# Minibinder design against ICEBs1 excisionase

Target, the ICEBs1 excisionase from Bacillota: MHEEFKEGYQEIKDQYFIFVDEVMSMLKVSKGKAYELMRSMNGELKKKGYYTVAGRVPRKYFMERCGVMR

Starting design, a 79-residue minibinder: QVNIDEENPSPEDVEMKVREIYEEALKESKSKKETRKRYLKRAKKELGFIRKKFKKKYGYELDDMIEQVLYDMEEEYGQ

Predicted complex (target, then binder):
Amino acid sequence: MHEEFKEGYQEIKDQYFIFVDEVMSMLKVSKGKAYELMRSMNGELKKKGYYTVAGRVPRKYFMERCGVMR
Amino acid sequence: QVNIDEENPSPEDVEMKVREIYEEALKESKSKKETRKRYLKRAKKELGFIRKKFKKKYGYELDDMIEQVLYDMEEEYGQ
Repeated sequence: MHEEFKEGYQEIKDQYFIFVDEVMSMLKVSKGKAYELMRSMNGELKKKGYYTVAGRVPRKYFMERCGVMR
Repeated sequence: QVNIDEENPSPEDVEMKVREIYEEALKESKSKKETRKRYLKRAKKELGFIRKKFKKKYGYELDDMIEQVLYDMEEEYGQ
């Protein structure tokens, strides 16, 4: 029970952010290229005054910038 | 030298620490492959003690930051 609840919490967190494995899969790029794109998007967000963390990108921003939103 | 507070690890301090680790690995290494291997091994070993607390507090895998910094530093140092 606690392990299932913990797993559900993690899935909710992944809903708001995107990480390298999904970037690679969605754009069909190498890990290096995926991290390059993530660094670029976080850099753009920093210049706009947003707080960013290395290794993740807000999912909504990624979808908008890469044209993968439907 | 950046020291990580186990009770209150901040993402900014952790990033600063892993950047230090990369710079040391670069100085000790003769190739890009050796630098990567030394960096990843040392970063995961030195920061393993905050892994659970970091994820609980920020909802974020420490290893994702460690790997992002690796690629950032390689670009910055022309590797």

The site combined a helical stretch of the target, from Lys31 to Arg39, with its loop residues Phe19, Tyr51 and Val53 to Arg56. On binder helix 3, Glu67, Gln68 and Tyr71 surrounded target Tyr35, while Asp72, Glu75 and Glu76 met target Arg39. Binder Tyr60, in the preceding loop, lay against the target's loops, and binder Glu12 reached target Tyr51 from helix 1.

All structures and binding outcomes here came from computation, not experiment. Each trial made substitutions in the incumbent, the best design so far, and was compared with it.

## Helix 3 and the loop before it

The predicted outcome of G59W/D72Y was a loss of binding. Binder Gly59 had only grazed target Lys13, while Asp72 had packed against target Arg39 and shared a backbone hydrogen bond with it. The variant could not be placed confidently, so crowding by the new rings was only a possible explanation.

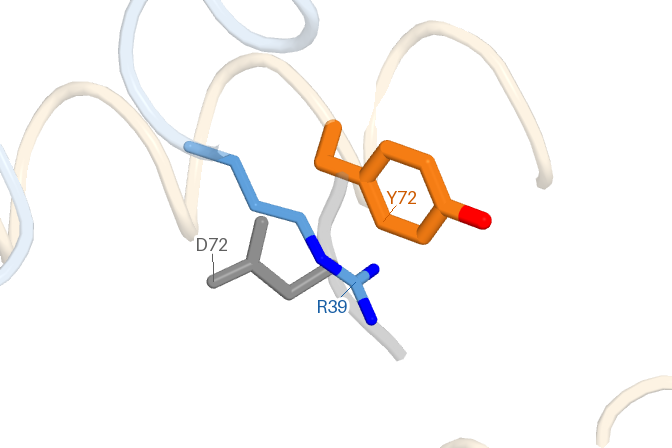
D72Y overlaid on the earlier pose near target Arg39, with the old side chain gray, the new one orange and the target blue. These views use one predicted model apiece and draw its polar contacts as dashes; the discussion ignores those that don't recur across predictions.

Y60L/D72W loosened the binder's modelled grip and left its position uncertain. Binder Tyr60 had rested on target Phe19, Val53 and Arg56 and hydrogen-bonded to the Ala54 backbone. Leucine could not supply that bond, but tryptophan also removed an acid beside target Arg39, and either might have been responsible.

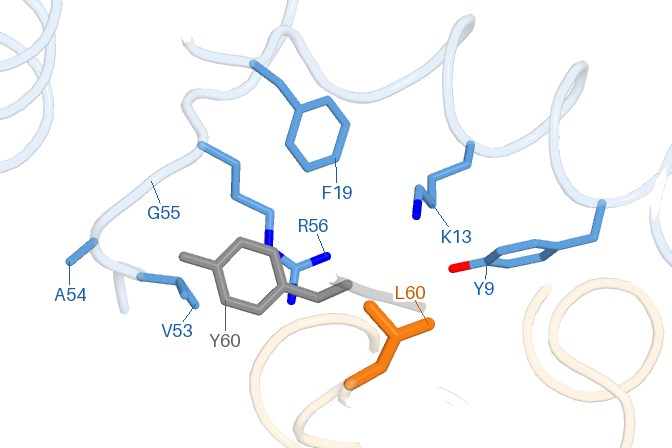
Y60L among target residues including Phe19, Val53, Ala54 and Arg56.

The D72A/E76D variant, modelled with the target, seemed a weaker binder and had no reliable pose. Both original acids had touched target Arg39, with Glu76 forming a salt bridge. Removing one carboxylate and shortening the other's reach may have left the arginine less well paired.

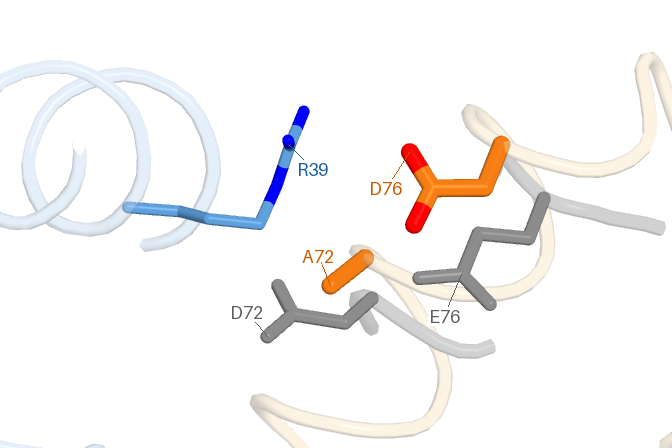
D72A/E76D beside target Arg39.

The next change was Y60I/Q68P, and the predicted hold was looser. Binder Gln68 had packed against target Tyr35, Ala54 and Gly55 and hydrogen-bonded to the Tyr35 backbone. Proline cannot donate that bond and tends to break helices, making it the likelier cause, though no dependable structure emerged.

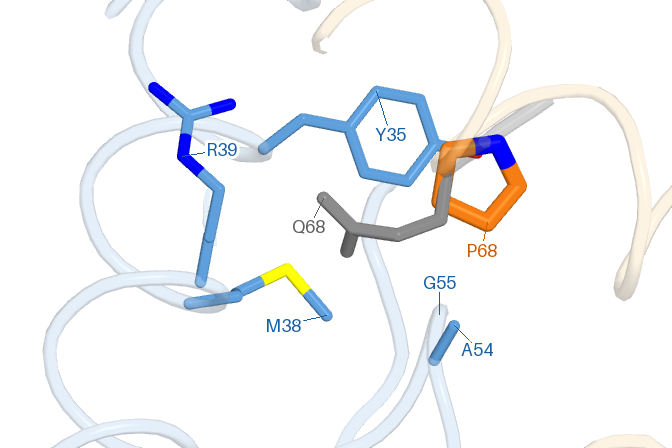
Q68P with target Tyr35, Met38, Arg39, Ala54 and Gly55.

M65I/D72A appeared detrimental to computed binding, with the placement unresolved. Binder Met65 had only brushed target Val53 and Ala54. Alanine again removed the acid beside target Arg39, but β-branched isoleucine might also have suited helix 3 poorly.

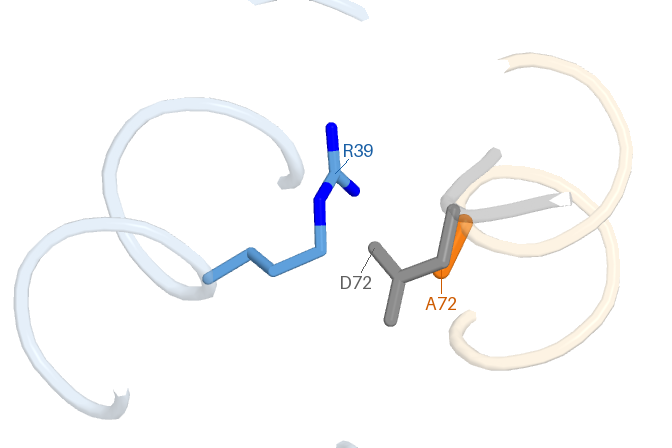
D72A next to target Arg39.

## Around target Tyr35 and Gly55

With E12V/Y60W/E67Y, predicted binding went down. Binder Glu12 had hydrogen-bonded to target Tyr51, and Glu67 had formed a salt bridge with target Lys31 and a hydrogen bond with Tyr35. The variant lost both acids and enlarged the ring at position 60; it gave no trustworthy pose, and the effects could not be separated.

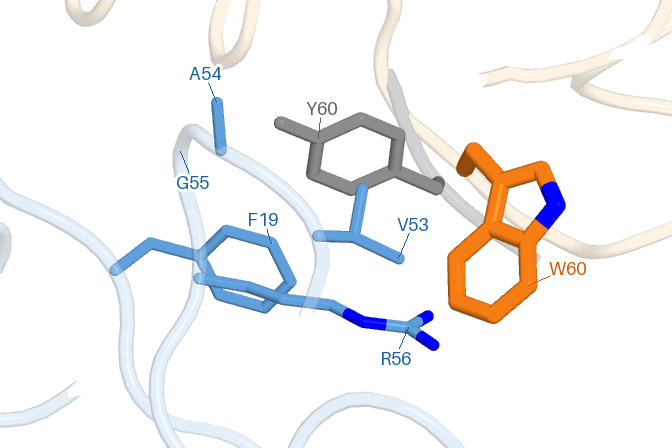
Y60W overlaid on the earlier pose near target Phe19, Val53 and Arg56.

The computed outcome of E67N/Q68E was a loss of binding, without a settled pose. Asparagine was shorter than binder Glu67 and lacked the charge to pair with target Lys31. Glutamate kept the shape of Gln68 but not its amide donor, probably forfeiting the bond to the target's Tyr35 backbone.

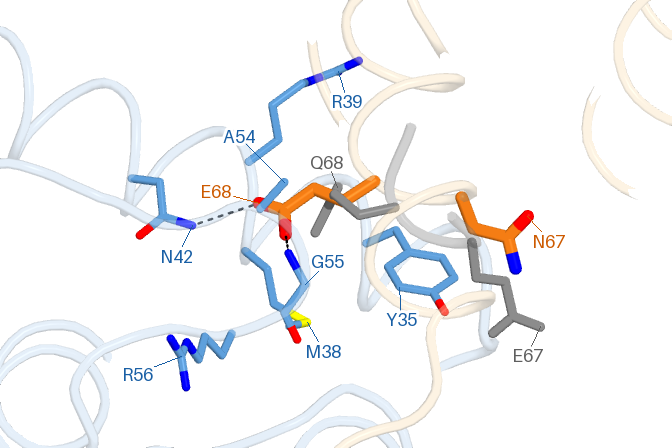
E67N/Q68E near target Tyr35, Arg39, Ala54 and Gly55.

G59Q/M65T/Q68D greatly loosened the predicted grip, and no placement was convincing. Binder Gly59 and Met65 had made only glancing contact, so suspicion fell on replacing the well-packed Gln68 with a short acid. Reduced loop flexibility or a less stable helix could also have contributed.

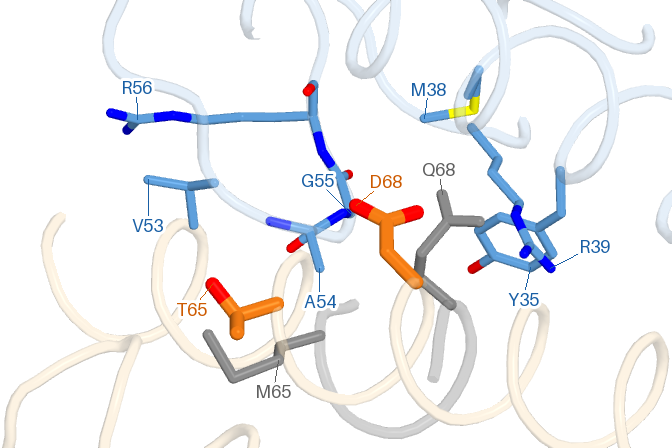
M65T/Q68D overlaid on the earlier pose near target Tyr35, Val53, Ala54 and Gly55.

The modelled D5S/Y60F/D64N variant seemed a much stronger binder and became the incumbent. Binder Asp64 had skimmed target Phe19, Tyr35 and Gly55, whereas Asn64 packed against Phe19 and Gly55. Binder Phe60 kept only the contact with target Phe19, and position 5 had no steady contact before or after.

Elsewhere, binder Glu61 gained packing against target Phe19 and a salt bridge to Arg56, Met65 settled against target Ala54, and Asp72 lost its backbone hydrogen bond with target Arg39. A neutral amide at position 64 was plausibly easier to bury than a charge, but no substitution was tested alone.

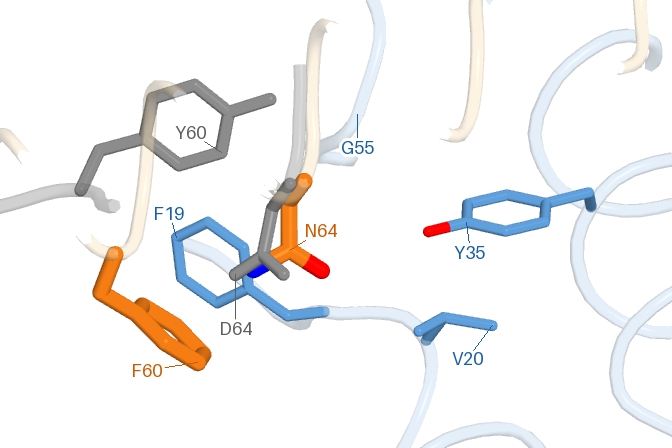
Y60F/D64N with target Phe19, Val20, Tyr35 and Gly55, the old binder overlaid on the new pose.

## Charged contacts across the site

The change E15V/E61R/M65W made the predicted hold far looser and the pose uncertain. Binder Glu15, on helix 1, and Met65 had both rested on target Ala54, where tryptophan may have been too large. Arginine at position 61 also put a positive charge where glutamate had paired with target Arg56.

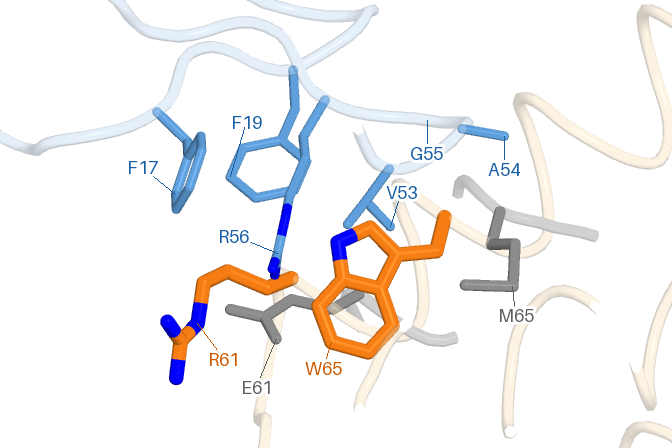
E61R/M65W overlaid on the earlier pose near target Phe19, Ala54 and Arg56.

E12K/E67R appeared highly detrimental to modelled binding, yielding no reliable complex. It reversed the charges of the binder residues that had bonded to target Tyr51, Lys31 and Tyr35. Repulsion between binder Arg67 and target Lys31 was a reasonable, unconfirmed explanation.

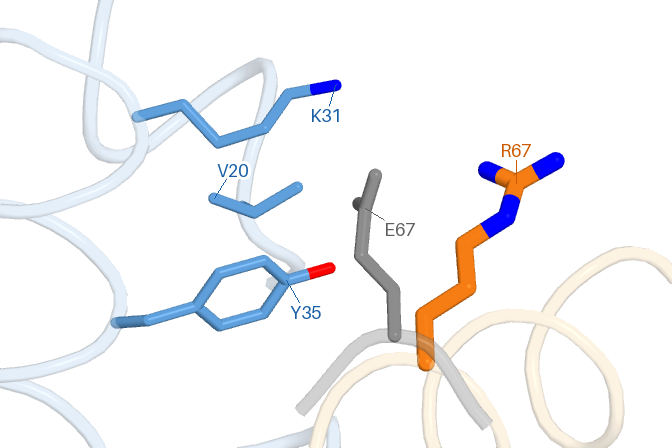
E67R overlaid on the earlier pose near target Val20, Lys31 and Tyr35.

With Y71D/D72Q, predicted binding fell sharply, and the binder found no clear position. Its Tyr71 had covered target Gly32 and Tyr35, a surface that a small, charged aspartate would probably cover poorly. Glutamine also neutralised Asp72, which in this incumbent had formed a salt bridge with target Arg39.

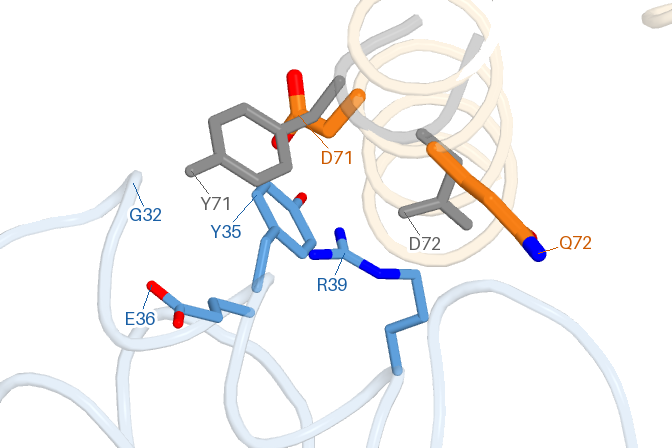
Y71D/D72Q overlaid on the earlier pose near target Gly32, Tyr35, Glu36 and Arg39.

## The binder loop and its flanking helices

The predicted outcome of F54L/F60I was a gain in binding, and both substitutions were carried forward. Binder Ile60 packed against target Val53, whereas Phe60 had lain on target Phe19. Position 54, in helix 2, made no steady target contact with either side chain.

Binder Gly59 gained a backbone hydrogen bond to target Arg56, suggesting that the smaller side chains let the loop reseat. There were apparent costs: binder Pro11, Glu12 and Glu61 stopped packing against target Val53, Tyr51 and Phe19, respectively, and binder Glu75 approached the like-charged target Glu36.

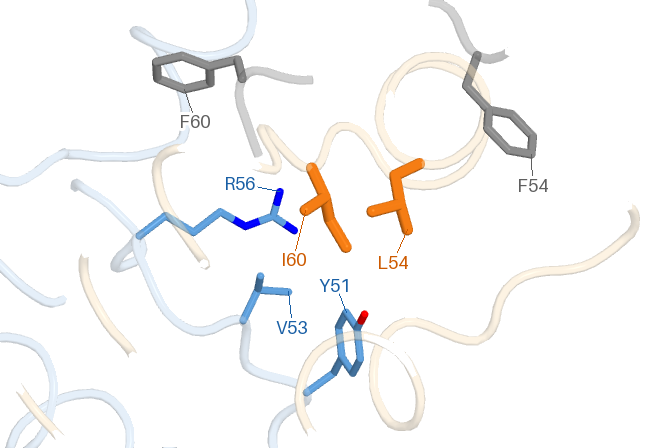
F54L/F60I with target Tyr51, Val53 and Arg56, the old binder overlaid on the new pose.

G59W/Q68W/E75Y loosened the modelled grip severely and produced a different pose. Binder Trp59 had no steady contact, Trp68 lay on target Tyr9, Ile12, Lys13, Tyr16 and Phe17, and binder Tyr75 met target Tyr50, Lys60 and Tyr61. This aromatic packing apparently could not replace the former bonds to target Arg56, Tyr35 and Arg39.

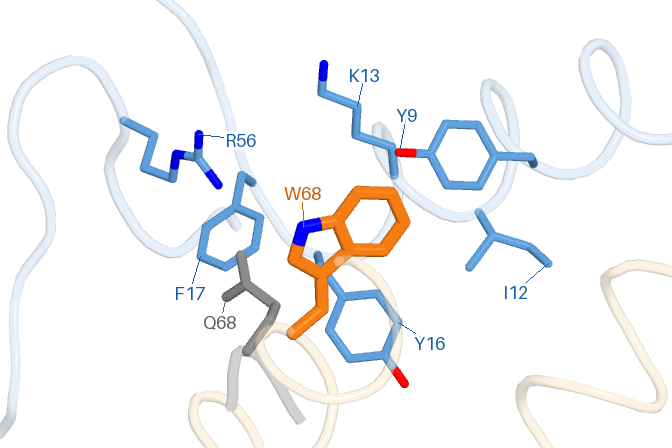
Q68W near target Tyr9, Ile12, Lys13, Tyr16 and Phe17, the old binder overlaid on the new pose.

The I60F/E67Q variant seemed a far weaker binder in the model, with no secure placement. Phenylalanine replaced the isoleucine on target Val53, but had been tolerated earlier, albeit alongside binder Phe54. That pointed tentatively to Gln67, which kept glutamate's length but could not form its salt bridge with target Lys31.

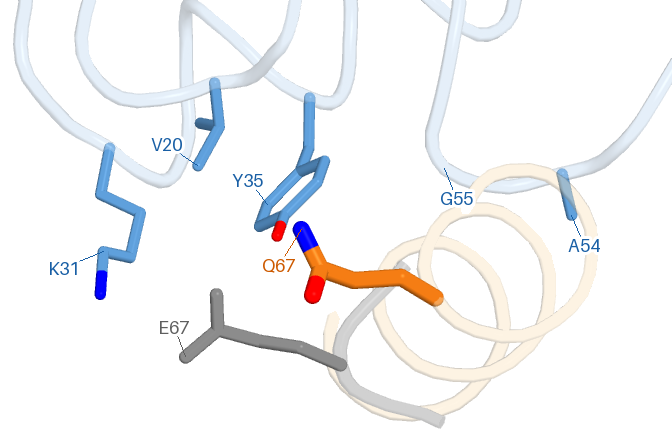
E67Q overlaid on the earlier pose near target Val20, Lys31 and Tyr35.

After the change G59L/E61I, the computed hold was much looser and the pose unresolved. Binder Glu61 had no steady contact in this incumbent, so contacts did not explain any effect there. Gly59 had bonded to target Arg56 through the backbone, perhaps in a conformation that leucine disfavored.

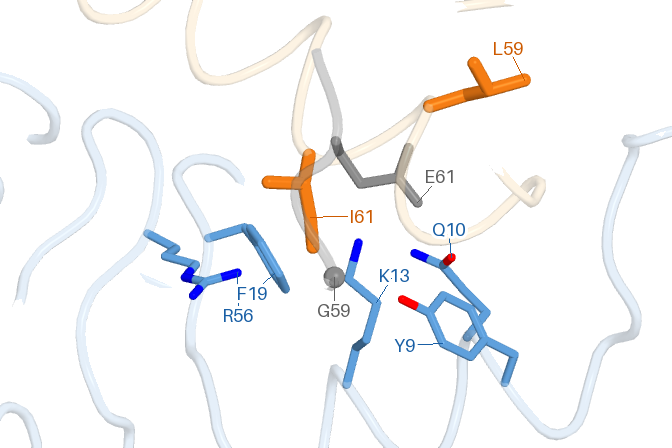
G59L/E61I overlaid on the earlier pose near target Lys13, Phe19 and Arg56.

## The target helix from Gly32 to Arg39

Y71E/D72L appeared strongly detrimental to predicted binding and gave no credible pose. Binder Tyr71 had spanned target Lys31, Gly32 and Tyr35, and Asp72 had leaned on target Arg39. Losing the ring was again a likely cost, though again inseparable from losing the neighboring acid.

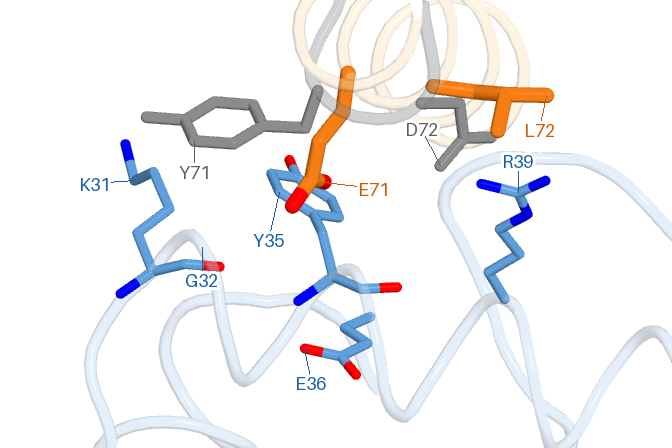
Y71E/D72L overlaid on the earlier pose near target Lys31, Gly32, Tyr35 and Arg39.

With E15D/E75Y, computed binding dropped steeply. Binder Glu15 had only grazed target Ala54, whereas Glu75 had formed a salt bridge with target Arg39, and neither replacement made steady contact. The pose shifted, parting binder Gly59, Asn64 and Tyr71 from target Arg56, Gly55 and Lys31, respectively. The bridge may have been worth more than any relief from repulsion by target Glu36.

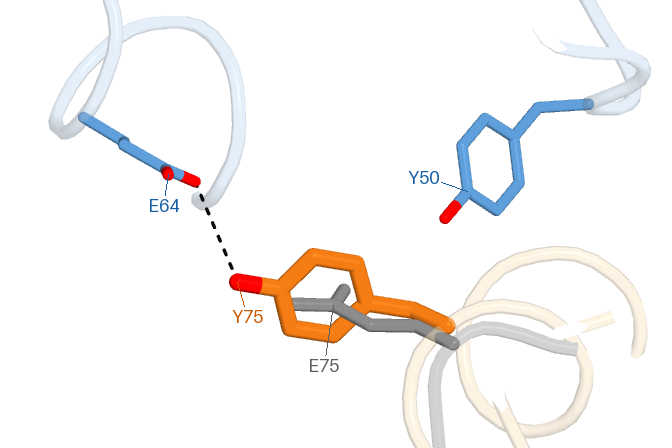
E75Y with target Tyr50 and Glu64, the old binder overlaid on the new pose.

## The whole interface

The best design carried D5S/F54L/Y60I/D64N and was predicted to bind far better than the start, with a confidently modelled interface.

Final sequence: QVNISEENPSPEDVEMKVREIYEEALKESKSKKETRKRYLKRAKKELGFIRKKLKKKYGIELDNMIEQVLYDMEEEYGQ

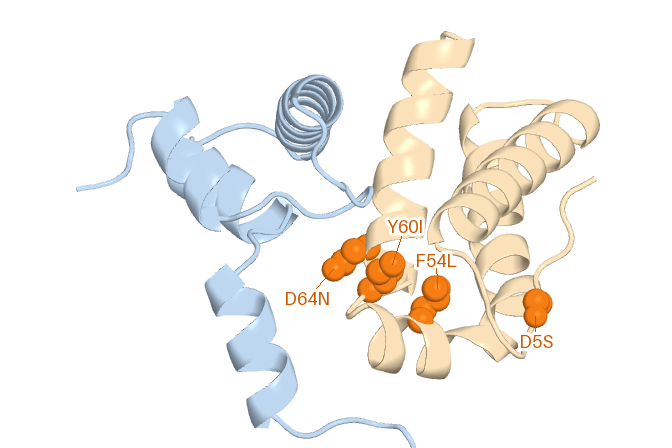
The final complex, with the target pale blue, the binder pale orange and side chains that differ from the start as orange spheres.

The predictions favored an interface carried by binder helix 3. It presented an acid at 67 for target Lys31 and Tyr35, glutamine at 68 for the target's Tyr35 backbone, an aromatic ring at 71 over target Gly32 and Tyr35, and acids at 72 and 75 beside target Arg39. Facing the target's loops, the favored combination was a neutral amide at 64 against target Gly55, isoleucine at 60 against target Val53, and glycine at 59 for a backbone bond to target Arg56.

Because substitutions always came in groups, these preferences remained inferences. The predictions argued against removing or reversing the acids facing target Lys31 and Arg39, replacing binder Tyr71 with an acid, adding bulk at 59, and putting proline, an acid or tryptophan at 68.